# Shaping a minibinder for a bacteriophage CI repressor domain protein

The target is a bacteriophage CI repressor helix-turn-helix domain-containing protein from Alcaligenaceae.

Target sequence: MMDADGGQKQRIQQKEDELRDRVIYLAMDLAPAGRGIYRYLEERTGIPAARWQNVMLKRQLPTLAMLIALLDYRRPYAEWLLTGDDLGQGRSPSNERWESFLKHREWVQGNKAAGKED

Starting binder sequence: SEKIKEIVKKFKELEKKAKKGYKELAKKLKDPEKVKETKKDLTDATEEAAKKLKKAVDKDDEDKAQETLDEYGFLVGVILFKAEQ

The predicted pose of the binder on its target:
């Protein structure tokens, strides 16, 4: 059972994880840097700060409410947010900006991975 | 506890990495105000995280200690990412 379904489940889980990274990127883009980012997201979106925190720290997958809220803010990013590809028509971060985002995201991943996986 | 000792060690390593990342970023930034603001943001984040970690250590609260470390790492990442933009 696990072996037969393992490849499909892992592919879906990877796409979900990648979608989460794109959600984290847009949420960071919406909010100011520093402390209070989750409270700002709550005030702006109505979604509880604790739920934003769980997603930003990769403890939960994004909710549909979060997708809706981010697209109210960044509507042209919809194709990229959902698929990872703007198909040359919508908006997406530049390669340089996305690579910078991923690099700085590794600060969290690297410290957690050193002792325990998420 | 042994897990809390490991978390404290990881916190100090992350603090060192944050200072190194700041120094490298400061060399590349042309805007002195952005450099000054980034240092302040990192210092504030580190001080708050250290207070929370000390409290968790005093209570032997492994879950809170781990949560503190995770949040600190995230904040460092956000601060440096936004400064580089």

All structures and binding effects here are computed, and none has been tested experimentally.

## 1. Lys82→Glu/Glu84→Ala

The binder's Lys82 hydrogen-bonds to the target's backbone at Met28 and Ala31, while its Glu84 bonds to the target's Ser100, His104 and Lys103. What happens when both are replaced?

Result: The pair is predicted to destabilize the complex, so the starting design remains the reference. The mutant has no reliable pose. Lost polar bonds may be responsible, but neither substitution can be singled out.

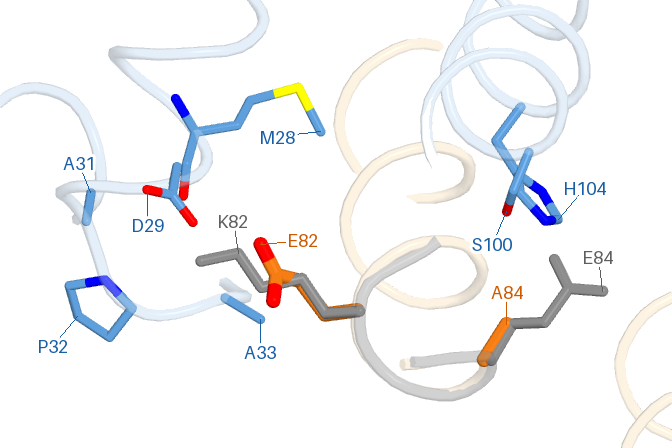
Lys82→Glu/Glu84→Ala overlaid on the earlier pose near target Met28, Ala31, Ser100 and His104, with old side chains gray, new ones orange and target residues blue. Each close-up shows one of several predicted models, with close polar atoms joined by dashes; some don't hold up in repeat predictions, and the text doesn't count them.

## 2. Phe81→Leu

Phe81, on the binder's third helix, nestles among target Tyr25, Met28, Arg97, Ser100, Phe101 and His104. How does leucine fare there?

Result: The predicted effect is negative, and the binding arrangement becomes uncertain. Leucine probably fills this partly aromatic pocket less well than a flat ring.

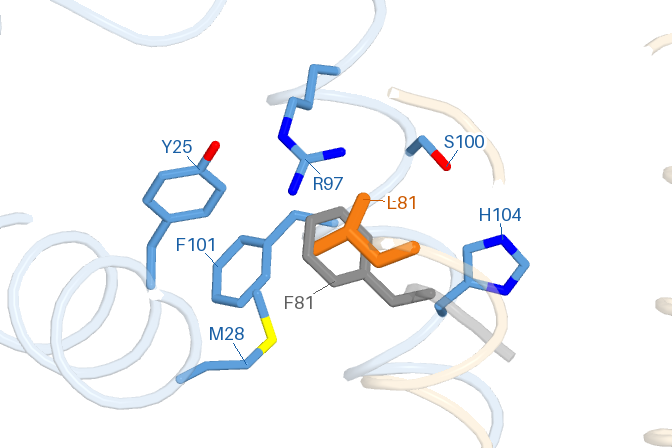
Phe81→Leu amid target Tyr25, Met28, Phe101 and His104.

## 3. Glu84→Arg

Binder Glu84 forms a salt bridge with target Lys103 alongside its hydrogen bonds. What does reversing its charge do?

Result: Arginine is predicted to diminish binding. No dependable pose emerges, but it plausibly repels Lys103 and cannot accept hydrogen bonds as glutamate does.

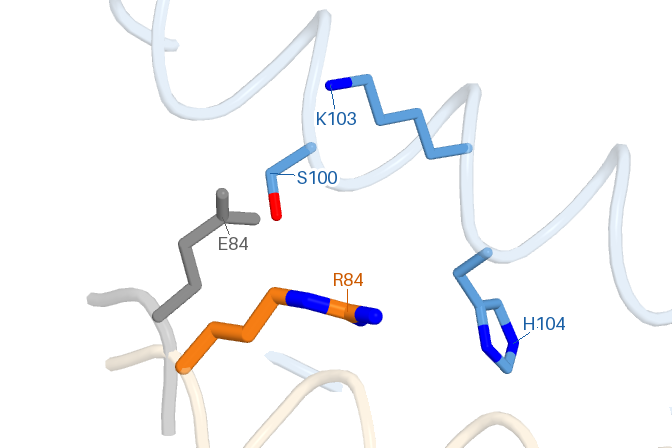
Glu84→Arg beside target Ser100, Lys103 and His104.

## 4. Glu48→Asp/Val78→His

Glu48, on the binder's second helix, pairs with target Arg35, and Val78, on the third, rests against target Met28 and Ala33. What follows from changing both?

Result: The mutant is predicted to stabilize the complex greatly and becomes the reference. His78 hydrogen-bonds to the target's backbone at Met28 and Ala31 and reaches Ile37, while Asp48 makes no lasting contact. Binder Phe81 gains a backbone bond to target Arg97, though some polar contacts elsewhere disappear. Histidine's anchoring is the likelier cause, but the substitutions are not tested separately.

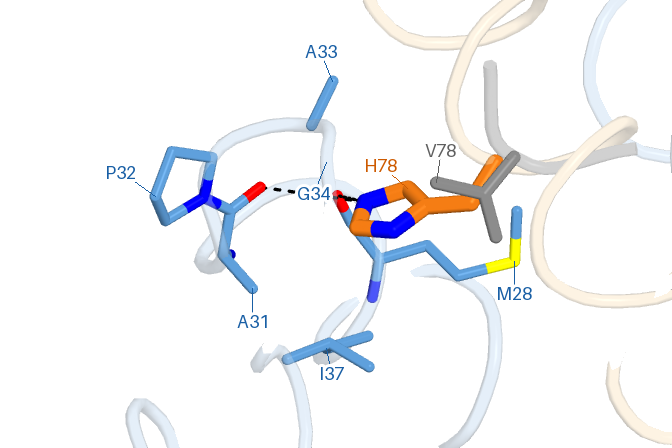
Val78→His near target Met28, Ala31, Ala33 and Ile37.

## 5. Phe81→Lys

Binder Phe81 still occupies the pocket lined by target Tyr25, Met28 and Phe101. How is a charged chain received?

Result: Lysine is predicted to diminish binding sharply, leaving no trustworthy pose. Burying a charge in place of the ring is probably costly.

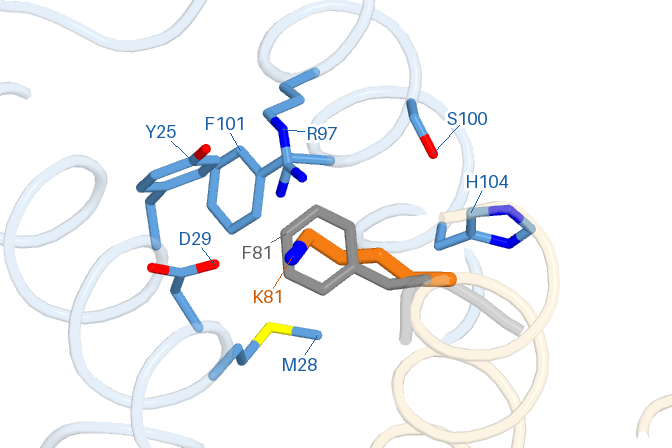
Phe81→Lys among target Tyr25, Met28, Arg97 and Phe101.

## 6. Gly73→Asn

Gly73, on the binder's third helix, only grazes target Trp107 and Val108. What does adding a side chain do?

Result: The predicted effect is negative. Asn73 touches Val108 and hydrogen-bonds to its backbone, but binder Phe81 loses its hold on target Arg97. The added bulk may shift the helix.

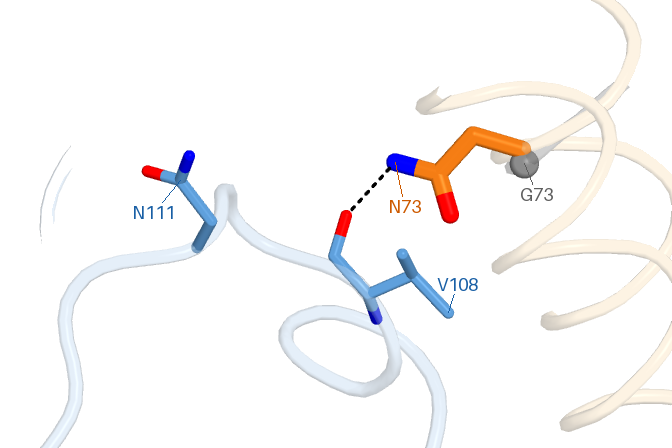
Gly73→Asn next to target Val108 and Asn111.

## 7. Phe81→Leu

With His78 now present, binder Phe81 spans the pocket from target Tyr25 to His104. How does leucine do in this setting?

Result: It is again predicted to destabilize the complex. Leu81 keeps target Arg97, Ser100, Phe101 and His104 but no longer reaches Tyr25 or Met28, suggesting that one side of the pocket goes unfilled.

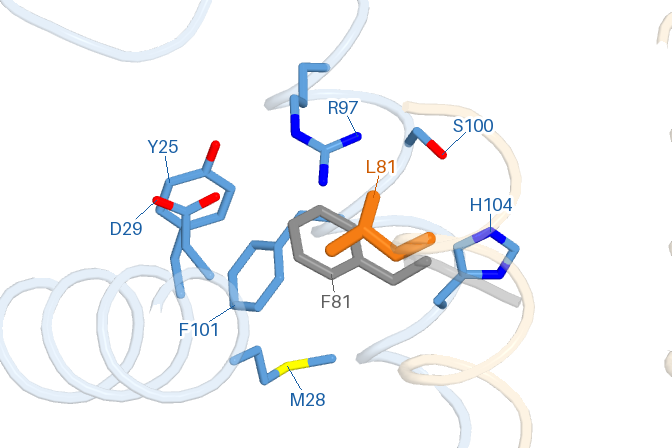
Phe81→Leu between target Tyr25, Met28, Arg97 and His104.

## 8. Glu84→Met

In the reference, binder Glu84 hydrogen-bonds to target Ser100 and His104. What if a long nonpolar chain takes over?

Result: Methionine is predicted to diminish binding. It merely brushes Ser100, and the missing hydrogen bonds are the likely reason.

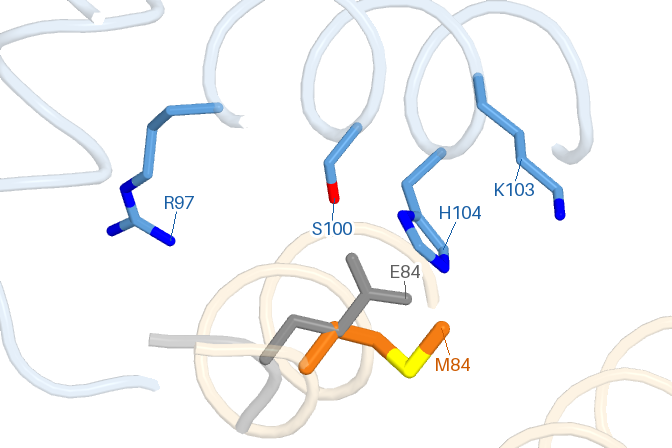
Glu84→Met near target Ser100, Lys103 and His104.

## 9. Glu84→Val

How does short, branched valine compare with binder Glu84, the partner of target Ser100 and His104?

Result: The predicted effect is negative. Val84 scarcely meets target Arg97 and Ser100, and binder Gln85 loses a bond to target Asp29. This site appears to need glutamate's hydrogen-bond acceptors.

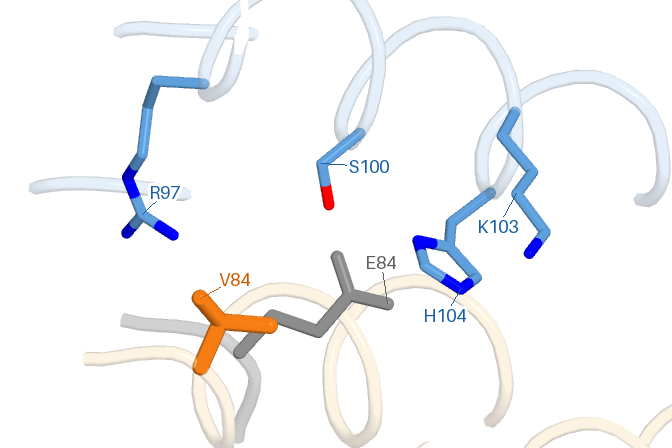
Glu84→Val near target Arg97, Ser100 and His104.

## 10. Ala18→Phe

Ala18, on the binder's first helix, lies just within reach of target Trp107. What does a large ring change?

Result: Predicted binding is essentially unchanged, and the reference stays. Phe18 hardly touches Trp107 either. Binder Val76 and Leu80 lose contact with that tryptophan while binder Asp70 regains a salt bridge to target Arg59, changes that may cancel.

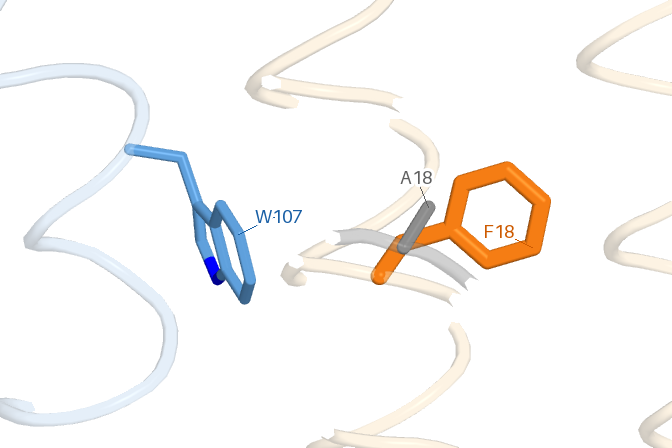
Ala18→Phe beside target Trp107.

## 11. Phe81→Tyr

Binder Phe81 contacts target Arg97 as well as the pocket's aromatic residues. What does a hydroxyl on its ring do?

Result: Tyrosine is predicted to destabilize the complex. It retains most of the packing and hydrogen-bonds to target Asp29, but loses Arg97, while binder Gln85 switches partners. Accommodating the hydroxyl may displace the ring.

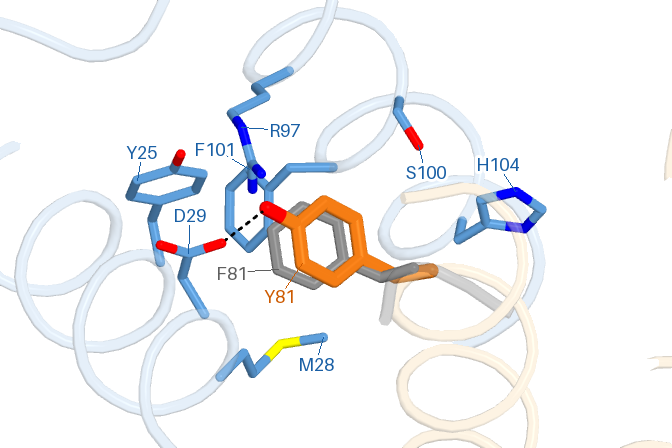
Phe81→Tyr among target Tyr25, Asp29, Arg97 and Phe101.

## 12. Phe74→Leu

Phe74, on the binder's third helix, lies against target Met28, Ile37, Tyr38, Met56, Leu57 and Arg105. How does a smaller hydrophobic residue compare?

Result: Leucine is predicted to boost binding, and this mutant becomes the reference. Leu74 touches only Met56 and Leu57, so the contacts do not explain the gain. Perhaps the ring is slightly crowded here.

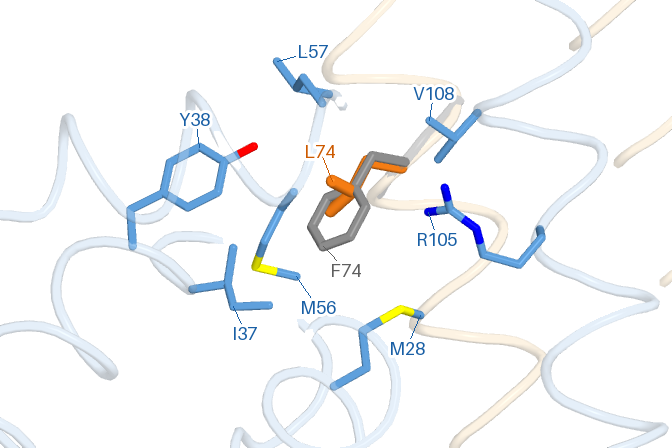
Phe74→Leu near target Ile37, Tyr38, Met56 and Leu57.

## 13. Leu80→Tyr

Binder Leu80 leans on target His104 and Trp107. What happens with an aromatic side chain?

Result: The predicted effect is positive, and Tyr80 joins the reference. It keeps the same partners, and its flat face may suit their rings better. Binder Glu84 recovers its salt bridge to target Lys103, although binder Glu71 loses its hydrogen bond to target Tyr38.

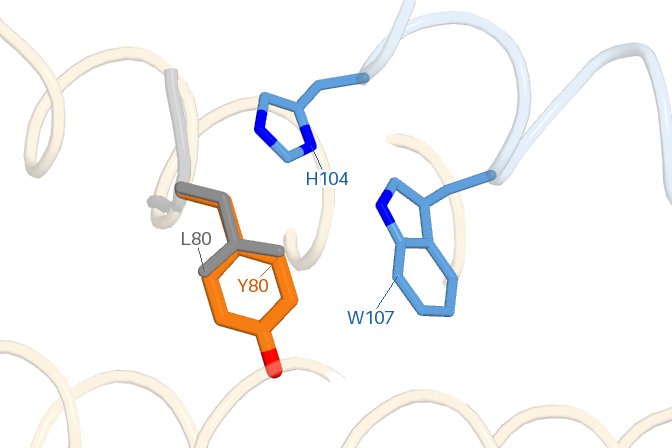
Leu80→Tyr against target His104 and Trp107.

## 14. Glu71→Asp

Binder Glu71 now simply rests on target Tyr38. What does shortening this acid do?

Result: Aspartate is predicted to stabilize the complex and is carried forward. It hydrogen-bonds to target Tyr38 and Gln53, and binder Leu74 now reaches target Ile37. The shorter chain seems to position the carboxylate better.

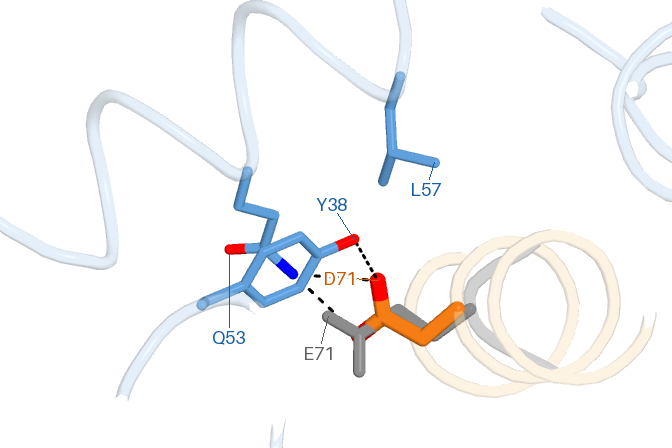
Glu71→Asp beside target Tyr38, Gln53 and Leu57.

## 15. Asp71→Arg

Binder Asp71 links target Tyr38 and Gln53. How does a long, positive side chain behave there?

Result: The predicted effect is strongly negative. Arg71 bonds to Gln53 but abandons Tyr38, and binder Leu74 slips off target Ile37. Both length and charge probably fit poorly.

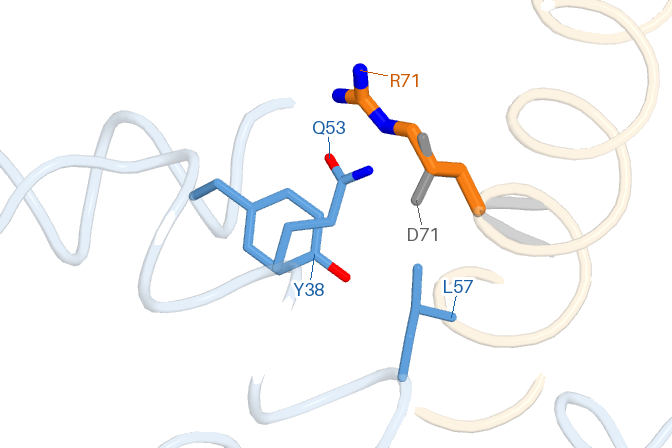
Asp71→Arg beside target Tyr38 and Gln53.

## 16. Leu74→Asp/Leu75→Val

Binder Leu74 sits against target Ile37, Met56 and Leu57, whereas Leu75 only skims target Arg35. What comes of pairing an acid with a smaller neighbor?

Result: The mutant is predicted to destabilize the complex severely. Asp74 trades its hydrophobic contacts for salt bridges to target Arg105 and Lys112, Val75 just brushes target Gly34, and binder Asp70 loses target Arg59. Lost nonpolar packing is a plausible cause, though Val75 may contribute.

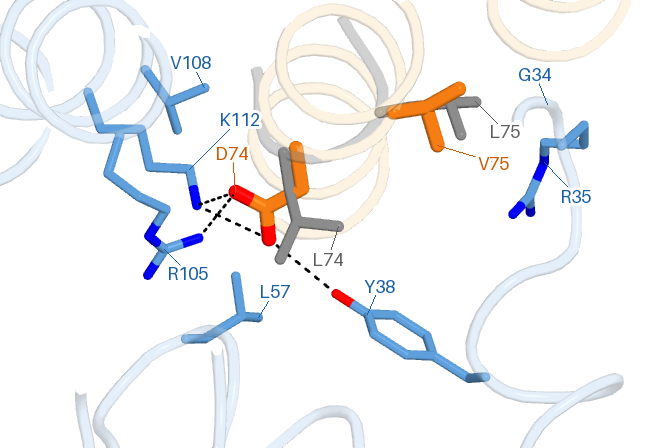
Leu74→Asp/Leu75→Val near target Gly34, Leu57, Arg105 and Lys112.

## 17. Glu67→Thr

Binder Glu67 hydrogen-bonds to target Gln53. What difference does threonine make?

Result: The predicted effect is about neutral, so Glu67 stays. Thr67 bonds to target Arg59 instead, apparently an even exchange.

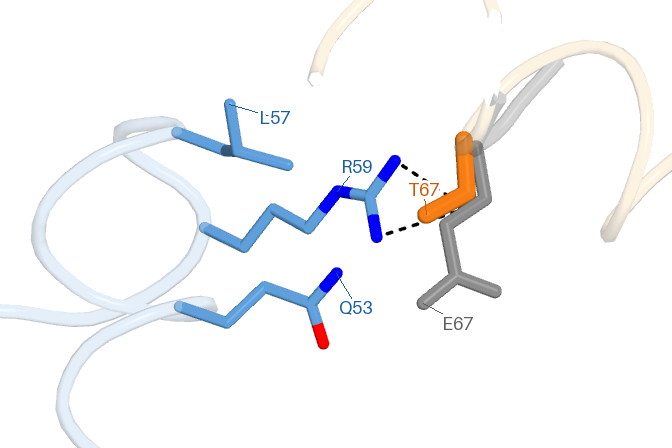
Glu67→Thr near target Gln53 and Arg59.

## 18. His78→Met

Binder His78 touches target Met28, Ala31 and Ile37 and hydrogen-bonds to the backbone of the first two. How does methionine compare?

Result: It is predicted to diminish binding. Met78 keeps those neighbors but not the hydrogen bonds, which suggests that histidine supplies more than bulk.

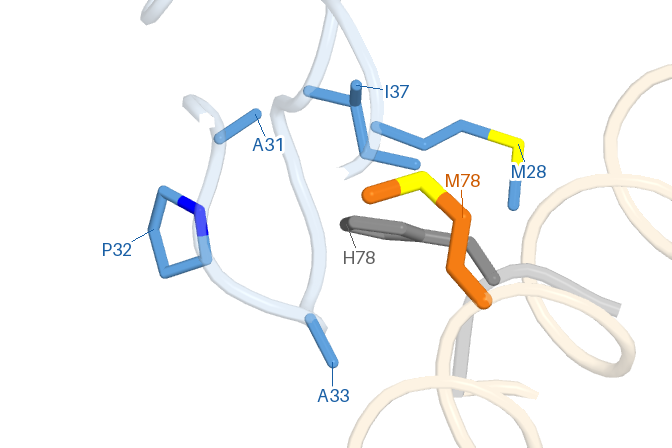
His78→Met near target Met28, Ala31 and Ile37.

## What does this target want from a binder?

The best design is mutant 14, carrying Glu48→Asp/Glu71→Asp/Phe74→Leu/Val78→His/Leu80→Tyr, and it is predicted to bind far better than the start.

Final binder sequence: SEKIKEIVKKFKELEKKAKKGYKELAKKLKDPEKVKETKKDLTDATEDAAKKLKKAVDKDDEDKAQETLDDYGLLVGHIYFKAEQ

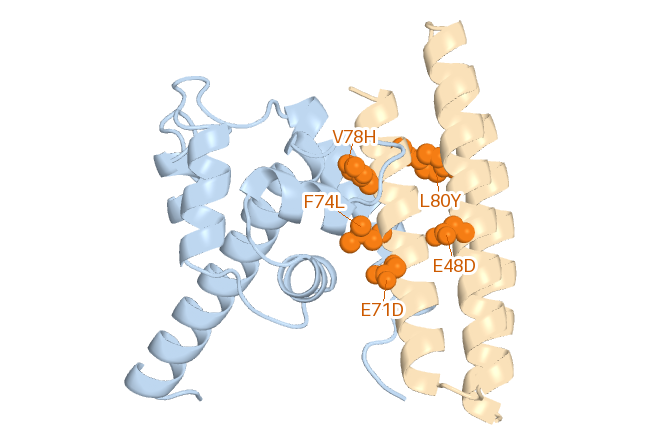
The final complex, with the target pale blue, the binder pale orange and side chains that differ from the start as orange spheres.

The binder's third helix carries most of the modeled interface. Along it, the predictions favor phenylalanine at 81 for the target's Tyr25 and Phe101 pocket, leucine at 74 against Met56 and Leu57, and tyrosine at 80 against His104 and Trp107. For polar contacts they favor aspartate at 71 for the target's Tyr38 and Gln53, histidine at 78 for its backbone at Met28 and Ala31, and glutamate at 84 for Ser100, Lys103 and His104. Binder positions 18 and 67 appear more tolerant.

The predictions disfavor leucine, lysine or tyrosine at 81, arginine at 71 or 84, nonpolar replacements for His78 or Glu84, asparagine at 73 and probably an acid at 74. A new hydrogen bond or salt bridge does not ensure better predicted binding when existing packing is lost along the way.